Editing a nanobody against an Lrp-family regulator

The surface this nanobody covers is made of two helical stretches and the loops beside them. It belongs to an Lrp-family DNA-binding transcriptional regulator from Micromonospora krabiensis, and the sequence may represent just one domain. Nothing here is measured: all structures and effects on binding are computed.

The target: MRWRRRRPRYRACLRRVRRLEAEGVITGYTAVVNPAKLGRGFEVLLHVDLAPMAFTAVEAFAHRIAAMDEVVELRRMFGIPDYLIRVQIADMDAYERWLTTQLLGAPAIARADSRMTMKLIKPAR

The starting nanobody: EVQLVESGGGLVQAGGSLRLSCVASGITIENNYLAWYRQPPGNERDWVATIHKKHAAYADSVKGRFTVSRDNAKNTLYLQMNSLEPEDTATYYCWDENNDIWGQGTLVTVSS

This is the structural model for those sequences.
Amino acid sequence: MRWRRRRPRYRACLRRVRRLEAEGVITGYTAVVNPAKLGRGFEVLLHVDLAPMAFTAVEAFAHRIAAMDEVVELRRMFGIPDYLIRVQIADMDAYERWLTTQLLGAPAIARADSRMTMKLIKPAR
Amino acid sequence: EVQLVESGGGLVQAGGSLRLSCVASGITIENNYLAWYRQPPGNERDWVATIHKKHAAYADSVKGRFTVSRDNAKNTLYLQMNSLEPEDTATYYCWDENNDIWGQGTLVTVSS
């Protein structure tokens, strides 16, 4: 006969979680989703350098890119590149169409460099 | 000649609505990167909304209240502004990034 600890601990856990929330340590919850199950299993880390241009054009570029569903992360970088864009999309053909039709036509872009993820070893949270 | 002309501004009470238009001439805007900006009195010009083809994006301060759209047949960019607040008072400008051309602006005043 195996003895197990029978006292439920979930009330103590709930009180600790509520405290962390009240203190602002926990700011929210989100699901971690497998992109392949959404038909978006192809990932590209896109590096973009901007053409010299007015600040308003830089701002418009960043907001436009951030609004795209295929873009799951957008960072403005110190140094090179100017922007790091994480794209999740169906496949290489979809990426090429997206890149050509939605991105490369933008006057803001001086250079774009697509880097495909070889293997995701530790995902970001 | 190439120009953008905004219209539709005016005085409106808080909670009201306005539709701004930006008519392009001398260029075709169908495939261009277009935006609305606004300049509140005594302040810098702020981004409001961007549209390219079917992709639109909005500043947090206007999300859910403003809608940007385009009528390619009329070569016209629109900004539908609902639930207007006094903080929305500004001169509104349209901008075509591809040609780096701004309109003259249209004044929107929202009173309490």

At the outset, the binder's Y33 in CDR1 lies against target R64 and the G105–P107 loop, and hydrogen-bonds to the backbone of target Q102. In CDR3, E97 forms a salt bridge with that same arginine, while W95 covers target T56, A57 and A60. Each round edits the incumbent, the best nanobody so far, so edited positions are always the binder's.

1. Does H52→L + A57→V make a better or a worse binder? A worse one, by prediction. In CDR2, H52 only grazes target R64, T101 and Q102, and binder A57 grazes target H63 and A67. With both made more hydrophobic, the nanobody cannot be placed reliably, and such faint contacts do not explain why. The starting design stays.

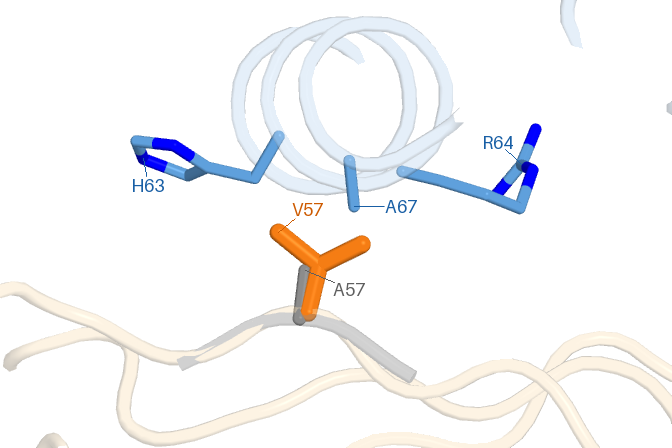
Binder A57→V laid onto the earlier pose near target H63, R64 and A67, with the old side chain gray, the new one orange and target residues blue. The close-ups each come from a single predicted structure, whose polar contacts are dashed; the description keeps to bonds found in a majority of the models.

2. Would A56→D + E97→D make binding worse or better? Worse, the model says. A56 in CDR2 scarcely reaches target A67, whereas E97 pairs with target R64 and rests on P107. No dependable pose emerges. Aspartate keeps the charge at 97 but may be too short for the salt bridge, although the new charge at 56 could also be responsible.

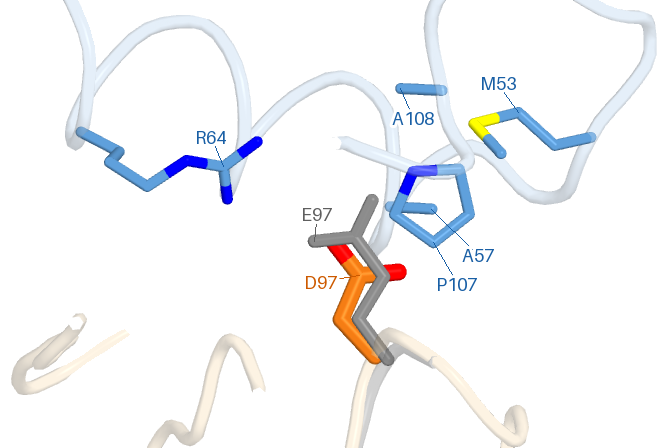
Binder E97→D laid onto the earlier pose, near target M53, R64 and P107.

3. Is Y33→H + H52→G + K53→R a stronger or a weaker candidate? Weaker, as computed, and its placement is uncertain. Histidine offers a smaller, more polar ring to target R64 and the G105–P107 loop, and glycine may loosen CDR2. K53, also in CDR2, has only a glancing contact with target T101 to lose.

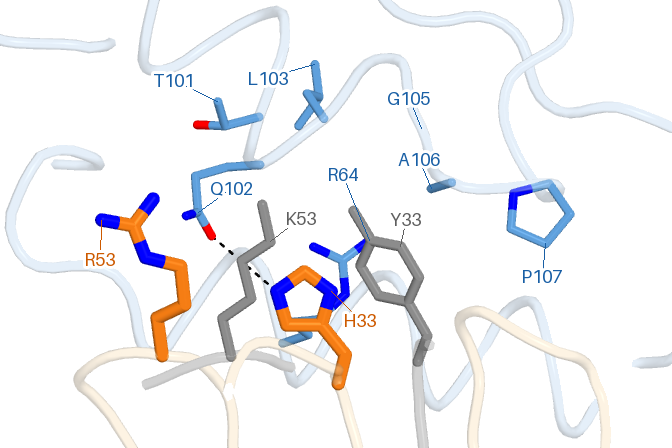
Binder Y33→H + K53→R, with target R64, T101, Q102 and G105–P107.

4. Is Y33→R + T50→D + K53→G worth making for tighter binding? No, it is predicted to bind worse. Both Y33 and CDR2's T50 lean on target R64, and the variant finds no convincing fit. An arginine at 33 might repel the target's arginine, while aspartate at 50 may be costly to bury despite its complementary charge.

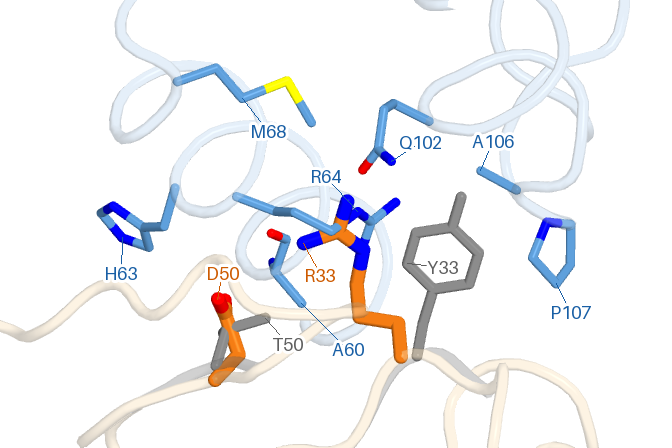
Binder Y33→R + T50→D laid onto the earlier pose, near target H63, R64, Q102 and P107.

5. Does Y33→Q + A57→Y + E97→S give a better or a worse binder? A worse one in the model, with no trustworthy pose. The ring and the salt bridge that hold target R64 vanish together, which plausibly costs the most. Tyrosine may also be too bulky beside target H63 and A67.

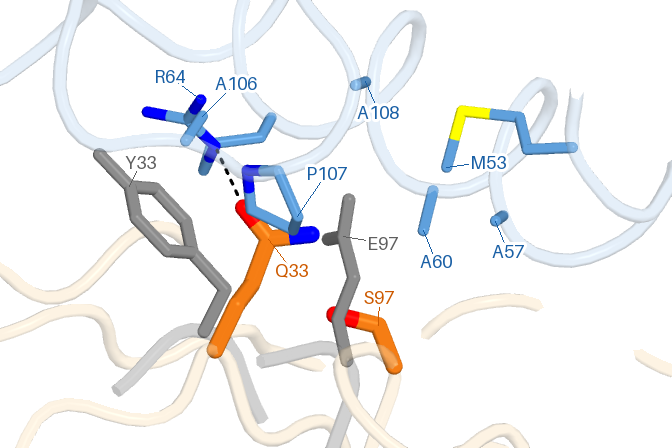
Binder Y33→Q + E97→S, with target A60, R64, A106 and P107.

6. Would Y33→F + A56→D + N98→Y hurt or help? It is predicted to hurt. Phenylalanine keeps the ring but lacks tyrosine's hydroxyl, the likely partner of the target's Q102 backbone. In CDR3, a large ring replaces N98 against target P107. The pose is unresolved, so we cannot separate these effects from that of D56.

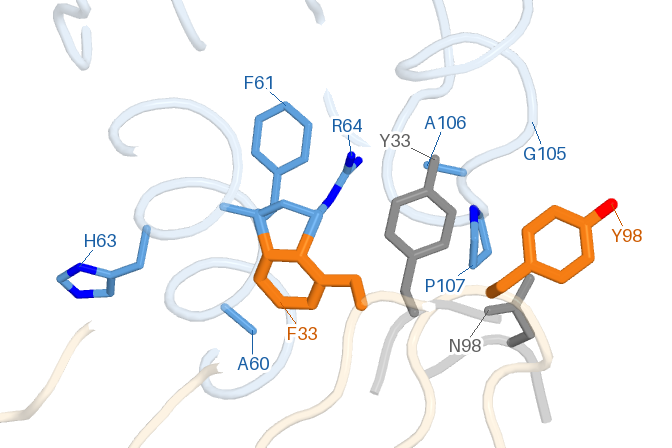
Binder Y33→F + N98→Y, with target F61, R64 and G105–P107.

7. Would Y33→V + T50→S be a stronger or a weaker candidate? Weaker, the prediction suggests, again without a settled pose. Both side chains shrink where they meet target R64, and valine probably cannot span from there to the G105–P107 loop. The starting design is still the incumbent.

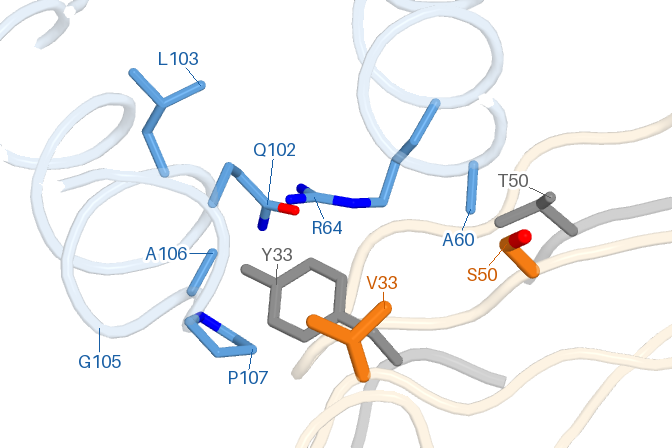
Binder Y33→V + T50→S, with target R64, Q102 and G105–P107.

8. Is Y33→W + A57→V worth synthesizing? Likely yes: predicted binding improves, and this becomes the incumbent. W33 keeps tyrosine's packing partners, adds packing against target Q102, and hydrogen-bonds to the backbone of G105 instead of Q102. V57 settles against target R64, A67 and M68, and framework W47 gains R64 and A67 too. The larger nonpolar surfaces seem to fill spare room, but neither edit is tested alone, and V57 also appears in the loss of round 1.

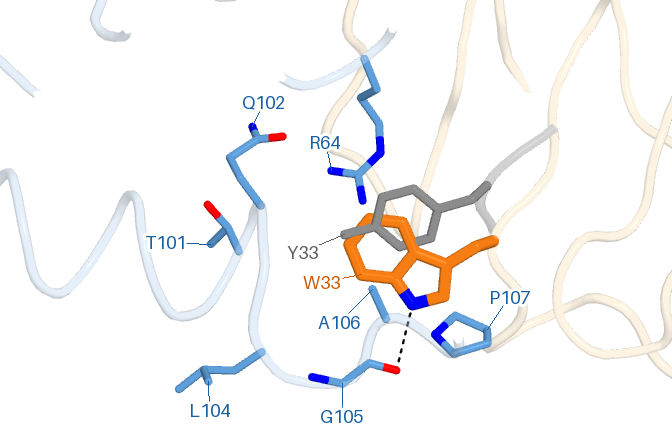
Binder Y33→W, with target R64, Q102 and G105–P107.

9. Does T28→D + T50→Q turn this into a better or a worse binder? A better one, as modelled, and both edits carry forward. Q50 still lies against target R64 and now hydrogen-bonds to it, as an amide oxygen readily does with arginine. Binder W47 also picks up target A60. Position 28 in CDR1 has no lasting contact before or after, so glutamine is the likelier cause, though unproven.

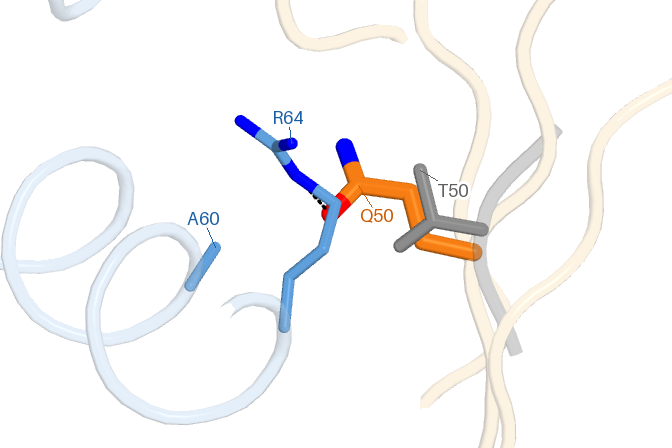
Binder T50→Q, with target A60 and R64.

10. Suppose we try Q50→I + H52→L + K54→P: is binding worse or better? Worse, by prediction, so the incumbent stays. I50 touches target A60, H63 and R64, L52 reaches R64 and M68, and position 54 in CDR2 remains out of contact. But the hydrogen bond from 50 is gone, and binder W47 loses target A60, R64 and A67. Those losses may outweigh new hydrogen bonds from W47 to target H63 and from the K53 backbone to target Q102.

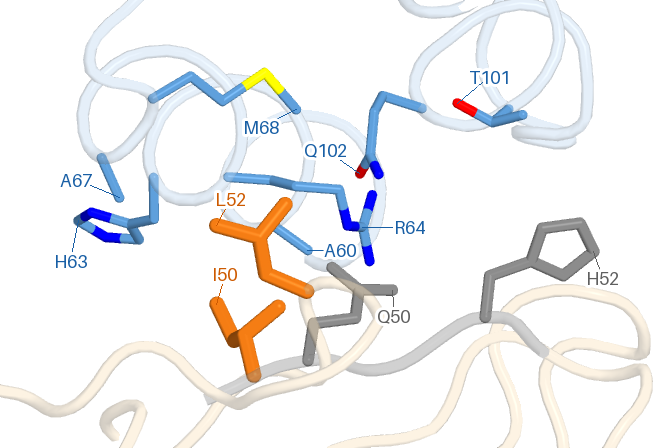
Binder Q50→I + H52→L, with target A60, H63, R64 and M68.

11. Is Q50→D + V57→I + E97→H a stronger or a weaker candidate? Far weaker, the model indicates, with no reliable placement. Aspartate shortens the side chain that bonds to target R64, isoleucine may crowd valine's place by target A67 and M68, and histidine removes the acid lying on target P107. Any of these could contribute.

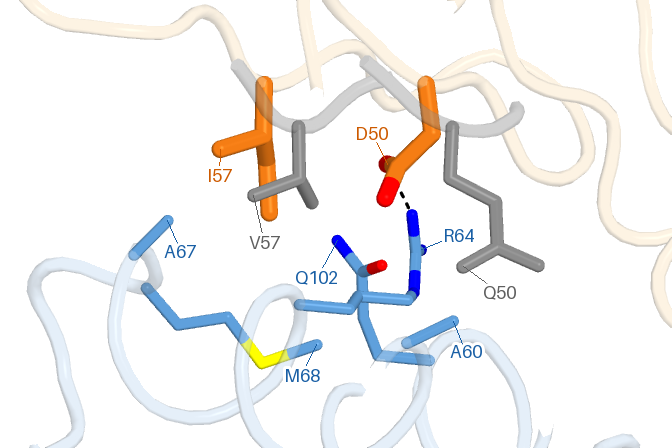
Binder V57→I + Q50→D, with target R64, A67 and M68.

12. Should we make Q50→F + D100→E if we want tighter binding? No, it is expected to bind worse. In CDR3, D100 hardly meets target A54, whereas E100 bonds to its backbone and lies on target M53. Binder W33 adds target L103, and E97 bonds to the backbone of target A108. Yet F50 rests on target R64 without glutamine's hydrogen bond, a loss these gains perhaps fail to repay.

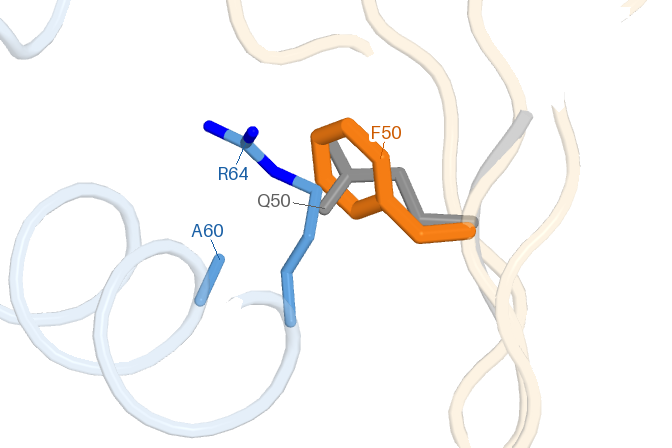
Binder Q50→F, with target A60 and R64.

13. Does Q50→I + D100→T make a better or a worse binder? A far worse one, as computed. I50 stays against target R64 without a hydrogen bond, T100 meets target A57, and the nanobody shifts. Framework Y37 gains target A60 and V57 gains target Q102, but W33 leaves target R64 and W47 leaves target A60 and H63. Unseating those tryptophans may be the cost, and the round 9 design stays.

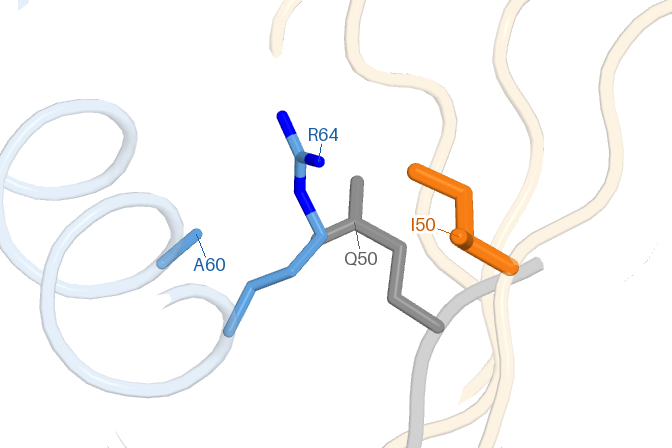
Binder Q50→I, with target A60 and R64.

14. Would Q50→I + K54→P + D100→T make binding worse or better? Far better, the model predicts, and this is the new incumbent. The pose shifts: I50 trades its hydrogen bond for packing across target H63 and R64, T100 sits on target M53 and P107, and Y37 meets target A60 and H63, hydrogen-bonding to the histidine. W33 gives up target P107, and W47 gives up target A60 and R64. Only P54 separates this from round 13, though it makes no steady contact. Proline may stiffen CDR2 into a shape that suits the other edits, but round 10 shows that pairing it with I50 is no guarantee.

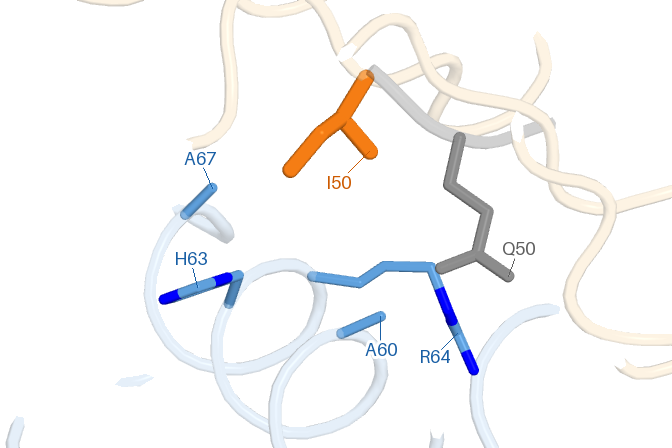
Binder Q50→I, with target A60, H63, R64 and A67.

15. Would K53→H + W95→Y be a stronger or a weaker candidate? Far weaker, by prediction, and no pose is credible. W95 covers target A57 and A60, whose small side chains suit a broad, flat ring, and tyrosine may cover them poorly. K53 bonds to target Q102 through its backbone, so any harm that histidine does to that bond is probably indirect.

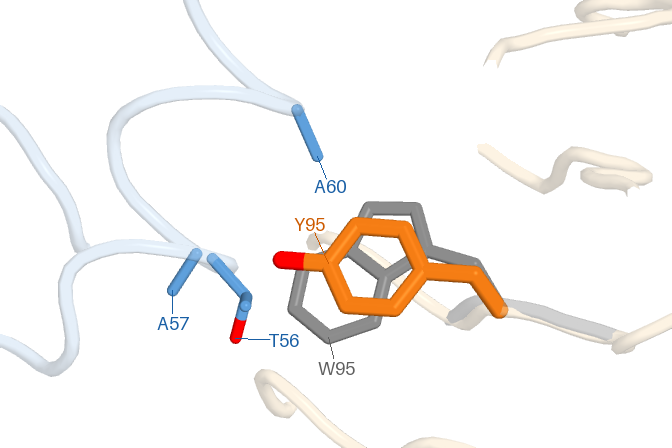
Binder W95→Y laid onto the earlier pose, near target T56, A57 and A60.

16. Is W33→F + K53→N + W95→L worth synthesizing? No, modelled binding is far worse, and the incumbent stands. The smaller side chains probably cover less of target R64, Q102, G105 and A106 at position 33, and less of target A57 and A60 at 95. With no firm pose, and K53 again changing alongside W95, we cannot apportion the blame.

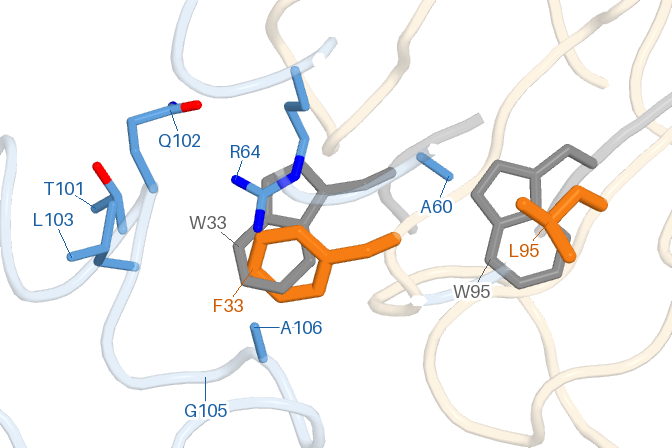
Binder W33→F + W95→L, with target A60, R64, Q102, G105 and A106.

The best design overall comes from round 14 and is predicted to bind far better than the start. It carries T28→D + Y33→W + T50→I + K54→P + A57→V + D100→T.

Its sequence: EVQLVESGGGLVQAGGSLRLSCVASGIDIENNWLAWYRQPPGNERDWVAIIHKPHAVYADSVKGRFTVSRDNAKNTLYLQMNSLEPEDTATYYCWDENNTIWGQGTLVTVSS

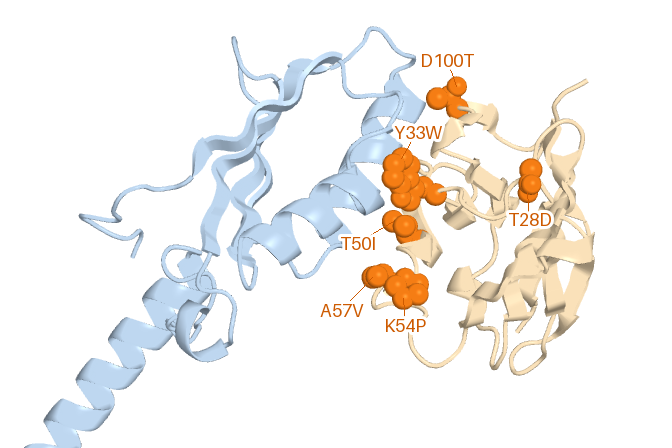
The whole final complex, with the target pale blue, the binder pale orange and side chains that differ from the start as orange spheres.

What, then, does this target want? The predictions favor surrounding its R64 with a large aromatic at binder position 33, a branched hydrophobe at 50 and a glutamate at 97 for the salt bridge. Glutamine also serves at 50 in the earlier pose. They favor W95 over the target's helical alanines, and framework aromatics along the same helix: Y37 and W47 at target H63, and W102 at target T56. Valine at 57 is favored alongside W33, and I50 with T100, which reaches target M53 and P107, only when P54 accompanies them.

The predictions disfavor variants that shrink the rings at 33 or 95, replace E97, H52 or K53, or put aspartate at 50 or 56. All of those edits come bundled with others, so treat them as cautions, and judge each side chain together with its neighbors.